The target is the Flp pilus assembly protein RcpC/CpaB domain-containing protein from Streptomyces.

Target sequence: MSAPIRIADAATVRLLSPGDCVDVLMIGSEDTSARVVASSVRVAHVPKSGDTGPGDGADGALIVVSVPRRTATVLAGAAADSRLAVTLC

Starting minibinder: SNVYELFQMVWDFLERKLRMYNRKLREARAAGDEEGVRRYERALAINYRIIADGAEAQEWVARRMQ

Predicted structure:
Amino acid sequence: MSAPIRIADAATVRLLSPGDCVDVLMIGSEDTSARVVASSVRVAHVPKSGDTGPGDGADGALIVVSVPRRTATVLAGAAADSRLAVTLC
Amino acid sequence: SNVYELFQMVWDFLERKLRMYNRKLREARAAGDEEGVRRYERALAINYRIIADGAEAQEWVARRMQ
């Protein structure tokens, strides 16, 4: 399924392309673990960096990932409680 | 586990990625693989941005815990 996730660093999103393989990390949470949340996640869409609307660059940027339903649930929970980042596989 | 221990696990992961990317970059350069060079330079750039962001997050946690 397609799931939107907010990446804390908007500049990182400019380095991503559809089809990229990424590992998703949660960081900066006071009371939750900092850990790799999902591995080998495919990037489905990357919105243009000038077109994200209000708060562009201030609150990170959205990407759309293609993941199983269970992974989407894990990512949604992690995004509610922490900052998310990605690395390339 | 406590917050600092789990945060260390992410740093270990990032360090392993750095070592892999640097090795792959050296191999790509030696082989004349221009696409590989671009890929692993991009991977390093992303990784270093996380390290900088992680340092800011550690400072934020420290402020909250006093």
């Amino acid at each position: 399924m397609s799931a939107p996730i907010r990446i804390a660093d908007a500049a990182t999103v400019r380095l991503l392309s559809p089809g990229d393989c990424v590992d998703v990390l949660m960081i900066g949470s006071e009371d939750t673990s900092a850990r790799v949340v999902a591995s080998s996640v495919r990037v489905a869409h990357v919105p243009k960096s000038g077109d994200t609307g209000p708060g562009d660059g201030a609150d990170g940027a959205l990407i759309v990932v293609s993941v199983p339903r269970r992974t989407a649930t894990v990512l949604a929970g992690a995004a509610a409680d922490s900052r998310l980042a990605v690395t390339l596989c | 586990s406590n917050v600092y221990e789990l945060f260390q696990m992410v740093w270990d992961f990032l360090e392993r990625k750095l070592r892999m990317y640097n090795r792959k970059l050296r191999e790509a350069r030696a082989a004349g693989d221009e696409e590989g060079v671009r890929r692993y330079e991009r991977a390093l750039a992303i990784n270093y941005r996380i390290i900088a962001d992680g340092a800011e997050a550690q400072e934020w946690v420290a402020r909250r815990m006093q």

Structures and outcomes alike are computed, not measured: each effect comes from comparing how predicted interfaces score.

We begin with Arg42His, in the binder's second helix, which is predicted to weaken binding greatly. Arg42 forms a salt bridge with the target's Asp20, hydrogen-bonds to the backbone of its Leu15, and lies against its Leu15 and Leu88. With histidine, the binder cannot be placed reliably. Shorter and mostly uncharged, histidine probably cannot do these jobs, and we keep the starting design.

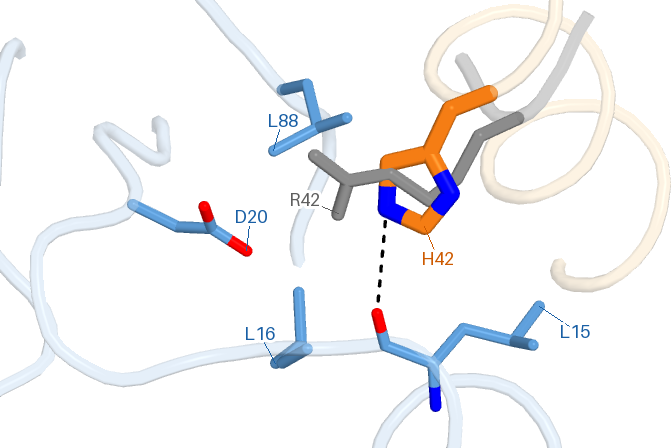
Arg42His, with the old side chain in gray, the new in orange, and target residues Leu15, Leu16, Asp20 and Leu88 in blue. In every panel, a dashed line is a polar contact in that particular model; the text counts only contacts that most of the models share.

The second trial pairs Phe13Glu with Trp60Arg and scores about level with the start. On the first helix, Phe13 covers the target's Asp23, Leu25 and Val36, whereas glutamate only grazes Leu25 and Val36. Position 60, on the second helix, makes no lasting contact either way. The contacts don't explain why losing the ring costs so little. Neither replacement is kept.

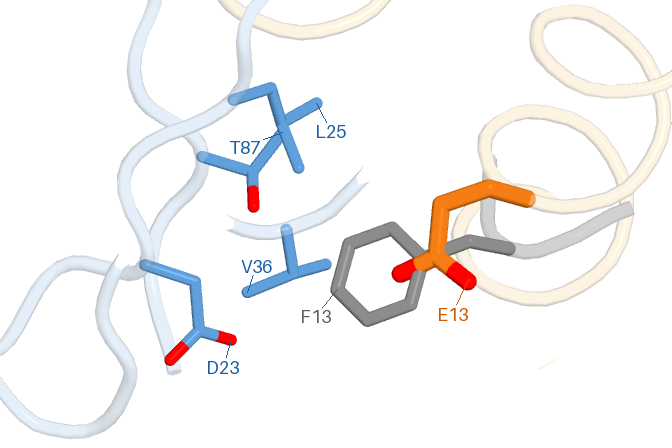
Phe13Glu beside target residues Asp23, Leu25, Val36 and Thr87.

Next come Val10Phe and Arg49Pro, together expected to reduce affinity sharply. Val10, on the first helix, touches the target's Ala34; Arg49, on the second, forms a salt bridge with its Asp9 and rests on its Ala11. The variant yields no dependable complex. Proline removes the charge and may distort the helix, but we cannot separate the replacements, and both are dropped.

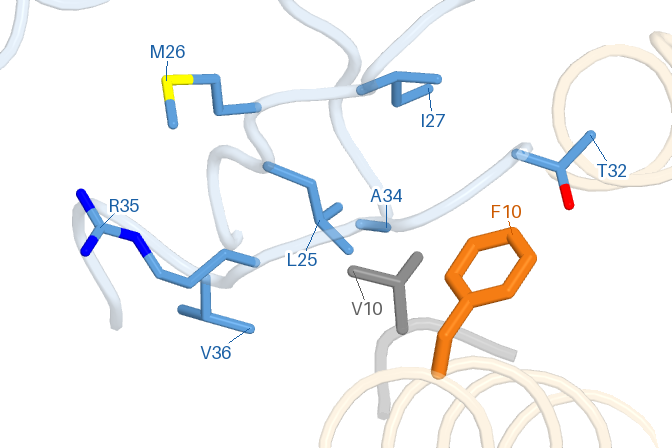
Val10Phe among target residues including Leu25, Ile27 and Ala34.

In trial four, Lys17Val with Arg64His scores far below the start. From the first helix, Lys17 forms a salt bridge with the target's Asp23 and hydrogen-bonds to its Thr87 and the backbone of its Leu88. Arg64, near the binder's end, has no steady partner. The lysine's loss is thus the likelier cause, though the variant's placement is too uncertain to tell.

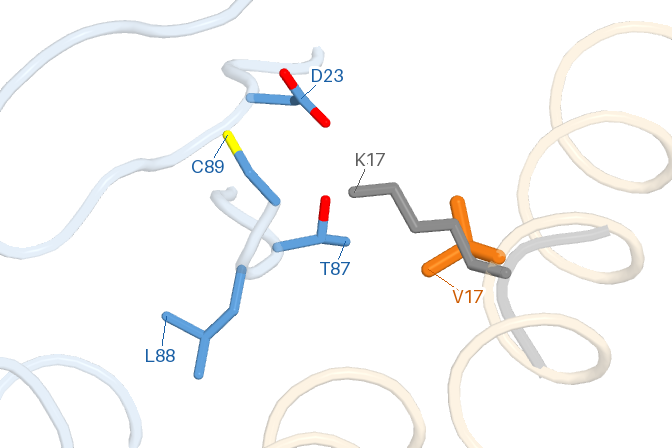
Lys17Val, laid onto the earlier pose, with target residues Asp23, Thr87, Leu88 and Cys89.

Lys17Tyr, on its own, is predicted to weaken binding severely. Again no convincing complex emerges, and this time position 17 alone is responsible. Tyrosine can donate a hydrogen bond, but it is bulky and offers no positive charge to the target's Asp23. The site seems to suit a flexible chain tipped with an amine, and Lys17 stays.

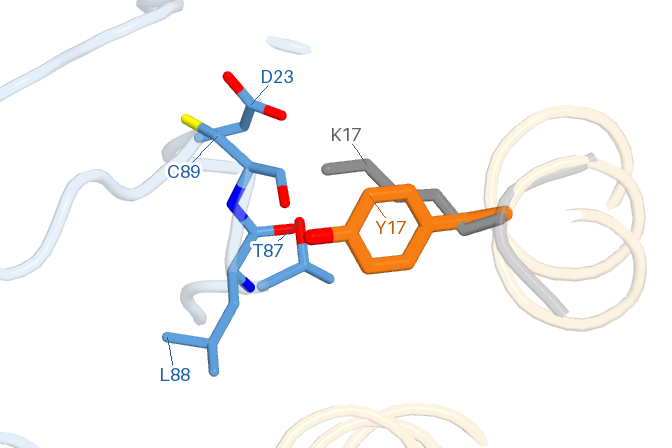
Lys17Tyr, superimposed on the earlier pose, near target residues Asp23, Thr87 and Leu88.

Trial six combines Ala43Val and Asp53His, both in the second helix, and scores far below the start. Ala43 sits against the target's Leu88, while Asp53 just brushes its Arg83. A branched valine might crowd a spot where alanine fits, but without a trustworthy structure we cannot blame either replacement. The start remains the best design so far.

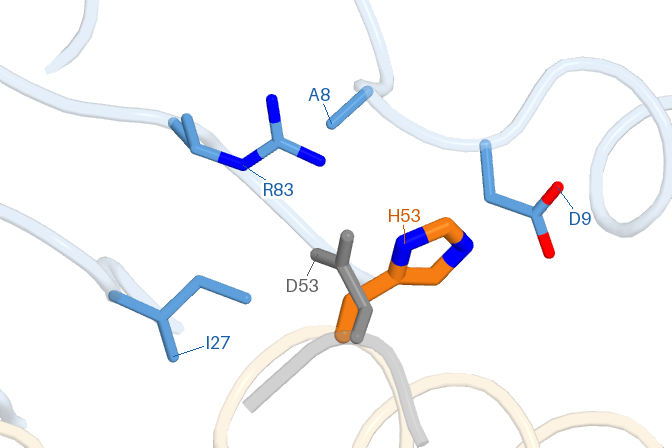
Asp53His, laid onto the earlier pose, with target residues Ala8, Asp9, Ile27 and Arg83.

Now take Asp53Gln, which is expected to enhance affinity. Where aspartate scarcely reaches the target's Arg83, glutamine makes a hydrogen bond to it. The side chain is one carbon longer, so reach may matter more here than a negative charge. This becomes the best design so far.

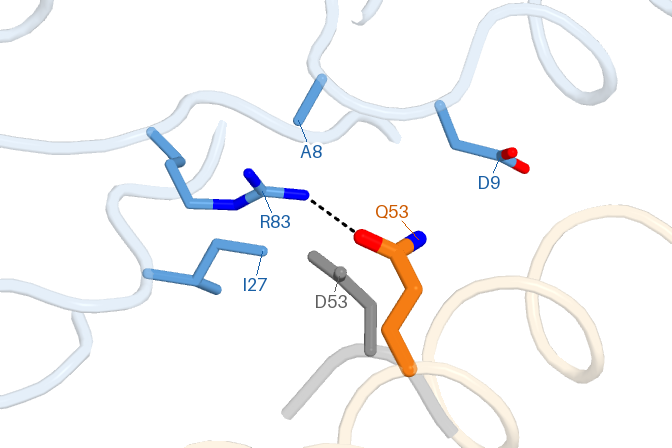
Asp53Gln beside target residues Ala8, Asp9, Ile27 and Arg83.

On that background, Arg49Lys is predicted to weaken binding. Arginine lies along the target's Asp9 and Ala11 and pairs its charge with Asp9. Lysine instead settles against the target's Ala11 and Leu15, without the salt bridge. A positive charge alone apparently does not reproduce arginine's fit, so we keep Arg49.

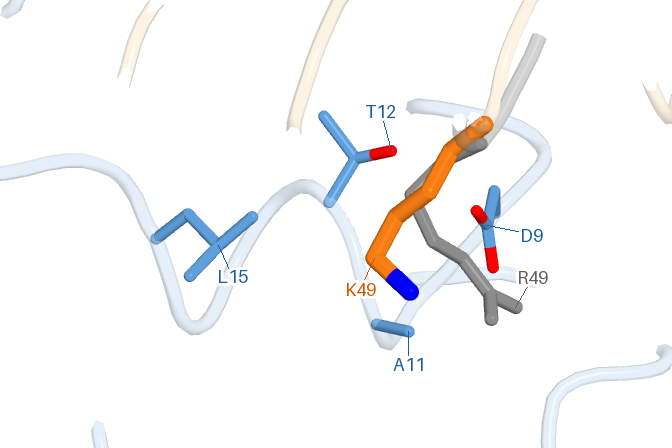
Arg49Lys with target residues Asp9, Ala11, Thr12 and Leu15.

At the same position, Arg49Asn scores below the best design so far. Asparagine finds a hydrogen bond to the target's Thr12 but gives up the contacts with its Asp9 and Ala11. The short amide presumably recovers less than the long arginine provides, and it is set aside.

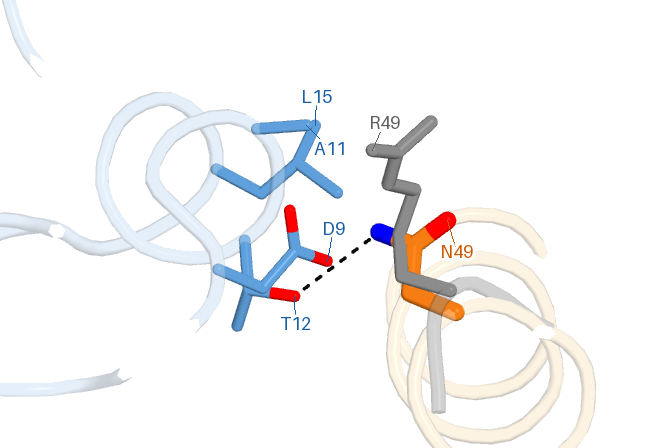
Arg49Asn facing target residues Asp9, Ala11, Thr12 and Leu15.

Trial ten joins Val10Phe with Trp60Arg, and the pair is predicted to strengthen binding greatly. Valine reaches only the target's Ala34; phenylalanine also spreads across its Leu25 and Ile27. Elsewhere, binder Phe7 now meets target Ala34, and binder Ile50 gains target Val86 and Thr87. Arg60 comes close to the like charge of the target's Arg83, which hardly looks helpful. Fuller coverage of the hydrophobic patch is a plausible explanation, although neither replacement is tested alone. Both are carried forward.

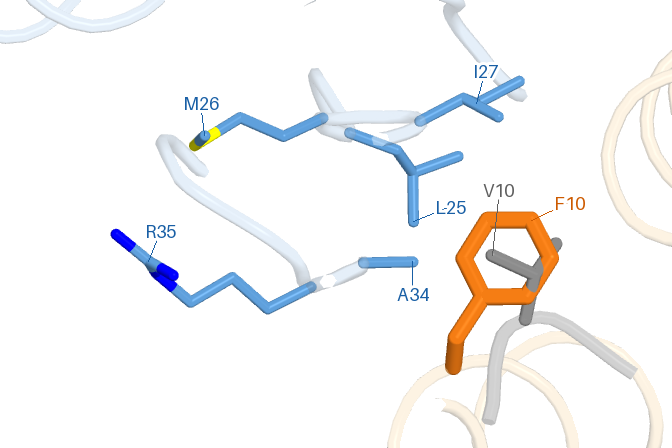
Val10Phe with target residues Leu25, Met26, Ile27, Ala34 and Arg35.

Arg60Lys then leaves predicted affinity essentially unchanged. Lysine makes no persistent contact, so the close approach to the target's Arg83 disappears without evident benefit. Any repulsion there seems to be mild, and the best design so far retains Arg60.

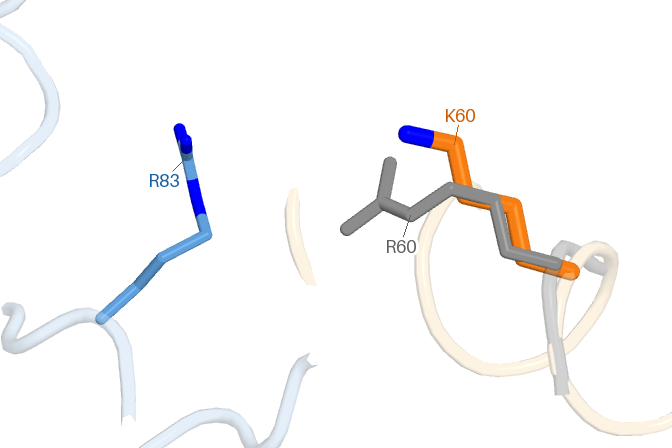
Arg60Lys and the target's Arg83.

In trial twelve, Asn47Tyr, on the second helix, is expected to reduce affinity. Asparagine skims the target's Thr87, while tyrosine finds no stable partner. The binder's Phe10, Gln53 and Val61 also lose their packing against the target's Ile27, Asp9 and Thr32, respectively. Perhaps the larger ring shifts how the helices sit. We keep Asn47.

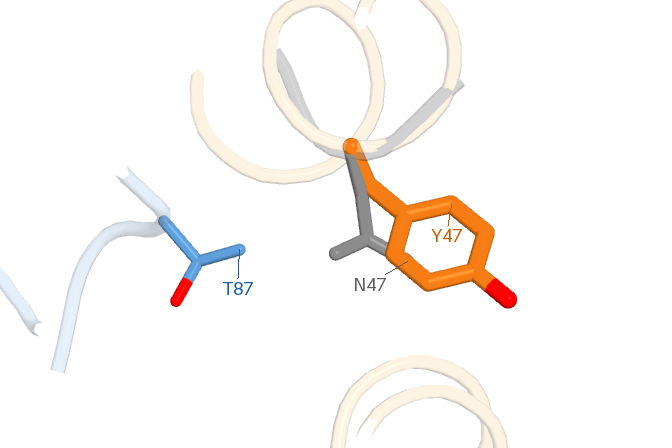
Asn47Tyr and the target's Thr87.

With Arg49Glu and Arg64Met together, the variant scores far below the best design so far. Glutamate puts a negative charge beside the target's Asp9, in place of the salt bridge. Methionine rests on the target's Glu30, where Arg64 only grazes its Thr32. Binder Ile50 also loses target Val86 and Thr87, and binder Val61 loses target Thr32. The charge reversal is the natural suspect, though it is not isolated, and neither replacement stays.

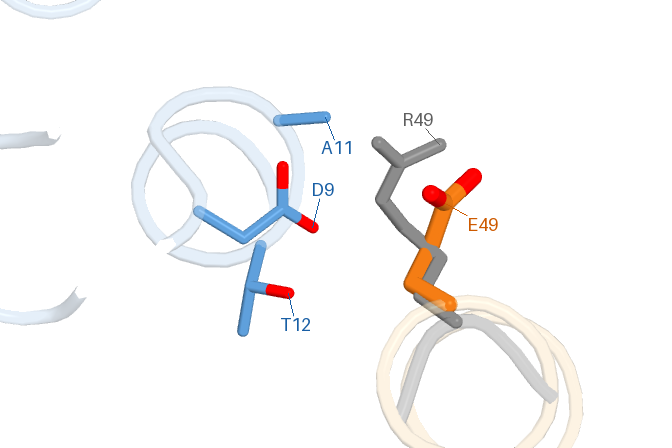
Arg49Glu beside target residues Asp9, Ala11 and Thr12.

Trial fourteen, Leu14Glu with Arg60Leu, is predicted to weaken binding drastically. Leu14, on the first helix, lightly touches the target's Leu25 and Thr87, and Arg60 lies near its Arg83. No reliable arrangement is found for the variant. A carboxylate might be costly at the edge of a hydrophobic patch, but either replacement could contribute, and both are discarded.

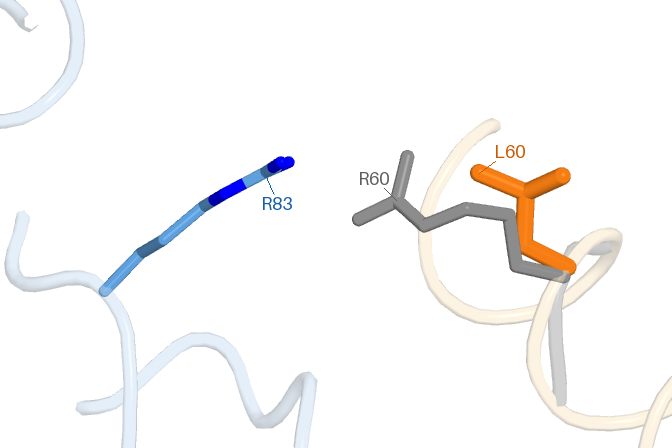
Arg60Leu, overlaid on the earlier pose, with the target's Arg83.

Next, Arg39Ile with Ala43Leu is expected to reduce affinity steeply. On the second helix, Arg39 brushes the target's Leu88 and Cys89, and Ala43 nestles against that same leucine. The variant's placement is uncertain, and we leave it behind. Both trials that enlarge Ala43 fare badly, which suggests tight space, though each carries a second replacement.

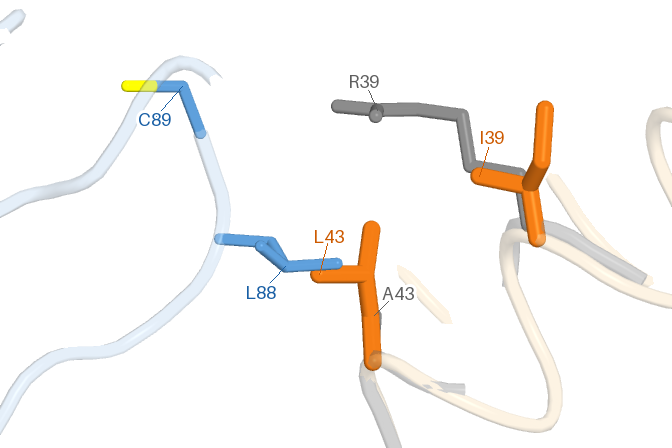
Arg39Ile and Ala43Leu, laid onto the earlier pose, with target residues Leu88 and Cys89.

Phe10Ile and Lys17Gln make up trial sixteen, which scores far below the best design so far. Isoleucine keeps the target's Ile27 and Ala34 but misses its Leu25. Glutamine touches and hydrogen-bonds to the target's Thr87, but lacks lysine's links to its Asp23 and Leu88 backbone. Binder Met9 gains target Ser33, while binder Phe7, Phe13 and Ile50 lose target Ala34, Asp23 and Val86, respectively. Thinner packing and the missing salt bridge may both matter; Phe10 and Lys17 remain.

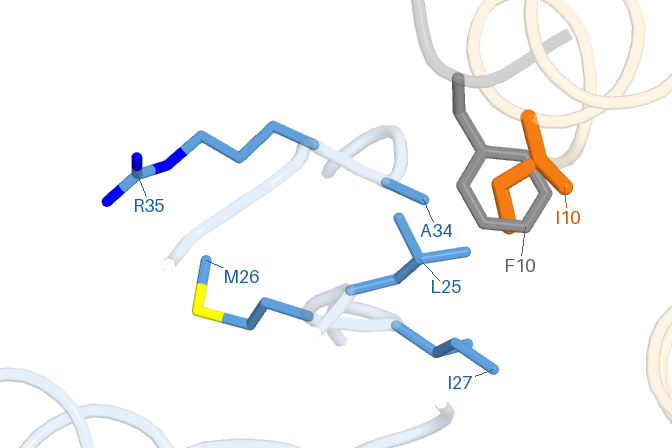
Phe10Ile among target residues including Leu25, Ile27 and Ala34.

Phe13Asp is predicted to weaken binding by a wide margin. The ring's contacts with the target's Asp23, Leu25 and Val36 vanish, and aspartate makes no steady ones. Binder Phe10, Ile46 and Ile50 also slip from target Ile27, Thr12 and Val86, respectively. Recall that glutamate is tolerated here in trial two, so charge alone is an incomplete explanation. Glutamate's extra length or the different background may account for the gap. We keep Phe13.

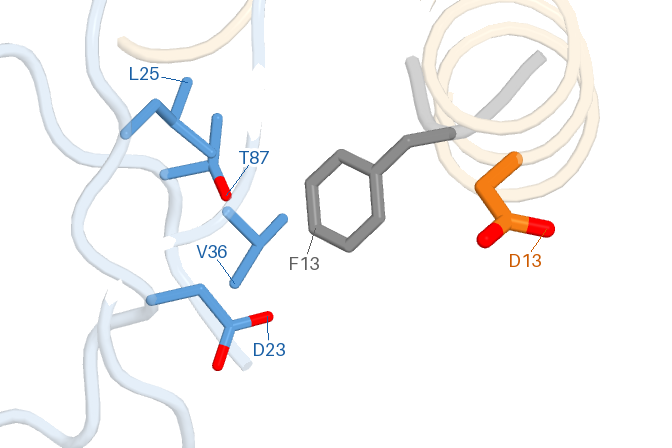
Phe13Asp with target residues Asp23, Leu25, Val36 and Thr87.

Trial eighteen brings Met9Pro and Ile50Val, which together are expected to enhance affinity. In the first helix, Met9 has no regular contact, and proline just reaches the target's Ala34. In the second, valine keeps the target's Ala85 but gives up its Val86 and Thr87. The backbones of binder Leu6 and Phe10 now hydrogen-bond to the backbone of target Ala34, and Leu6 leans on target Ser33, although binder Val61 leaves target Thr32. Proline may reshape the first helix to allow this approach, but the credit belongs to the pair. Both enter the best design so far.

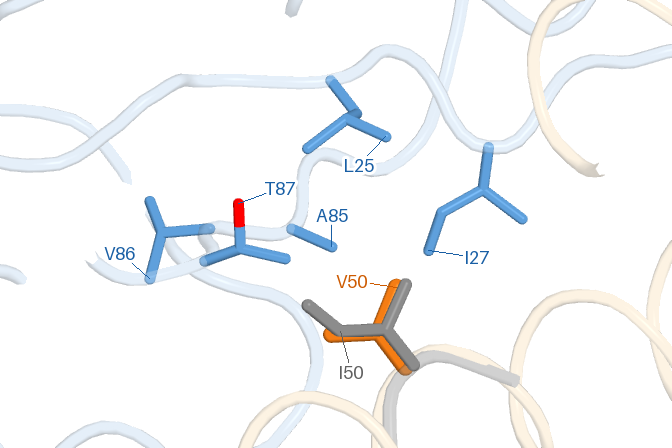
Ile50Val near target residues including Ala85, Val86 and Thr87.

Leu6Met with Arg49Leu scores about the same as that design. Methionine trades the target's Ser33 for its Glu30 and preserves the backbone bond to its Ala34, while binder Phe10 loses its own. Leucine gives up the salt bridge with the target's Asp9 and lies against its Ala11 and Thr12. Nonpolar packing may stand in for the bridge, or methionine may compensate. Neither is adopted.

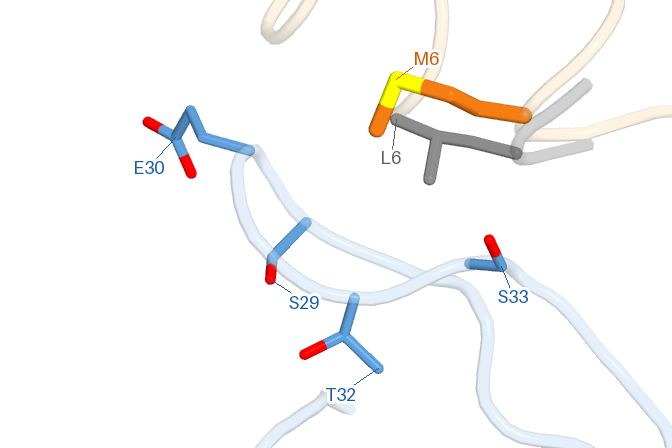
Leu6Met beside target residues Ser29, Glu30, Thr32 and Ser33.

The best design overall is therefore that of trial eighteen. It carries Met9Pro, Val10Phe, Ile50Val, Asp53Gln and Trp60Arg, scores far above the start, and has a confidently predicted interface.

Its sequence: SNVYELFQPFWDFLERKLRMYNRKLREARAAGDEEGVRRYERALAINYRVIAQGAEAQERVARRMQ

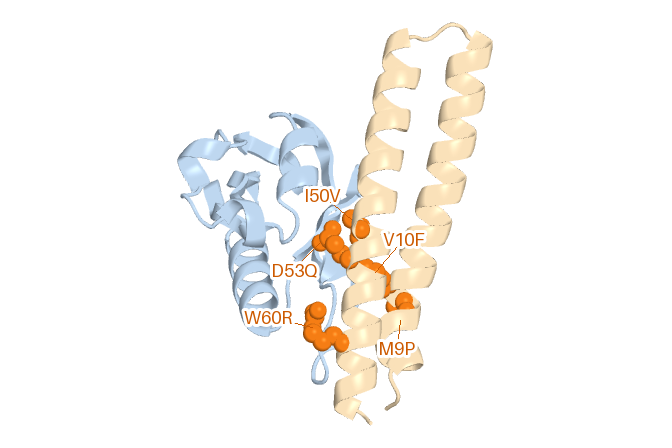
The whole final complex, with the target in pale blue, the binder in pale orange, and side chains that differ from the start as orange spheres.

So what does this target want from a binder? On the first helix, the predictions favor phenylalanines at 10 and 13 over the target's Leu25, Ile27, Ala34 and Val36, and lysine at 17 for its Asp23. They also favor a close backbone approach to the target's Ala34, seen when Pro9 and Val50 come together. Binder Tyr21, never varied, adds a hydrogen bond to the target's Leu88 backbone.

On the second helix, they favor arginine at 42 for the target's Asp20, and probably a small residue at 43, which joins the untested Ile46 against the target's Leu88. Position 49 suits arginine facing the target's Asp9, although leucine is tolerated alongside Leu6Met. Position 53 suits glutamine, which ends up against the target's Asp9 and Ile27, while 60 accepts arginine or lysine.

The predictions argue against histidine at 42, losing Lys17, aspartate at 13, tyrosine at 47, and lysine or asparagine at 49. Less certainly, because the evidence comes from paired replacements, they also discourage bulk at 43, glutamate at 14, and proline or glutamate at 49.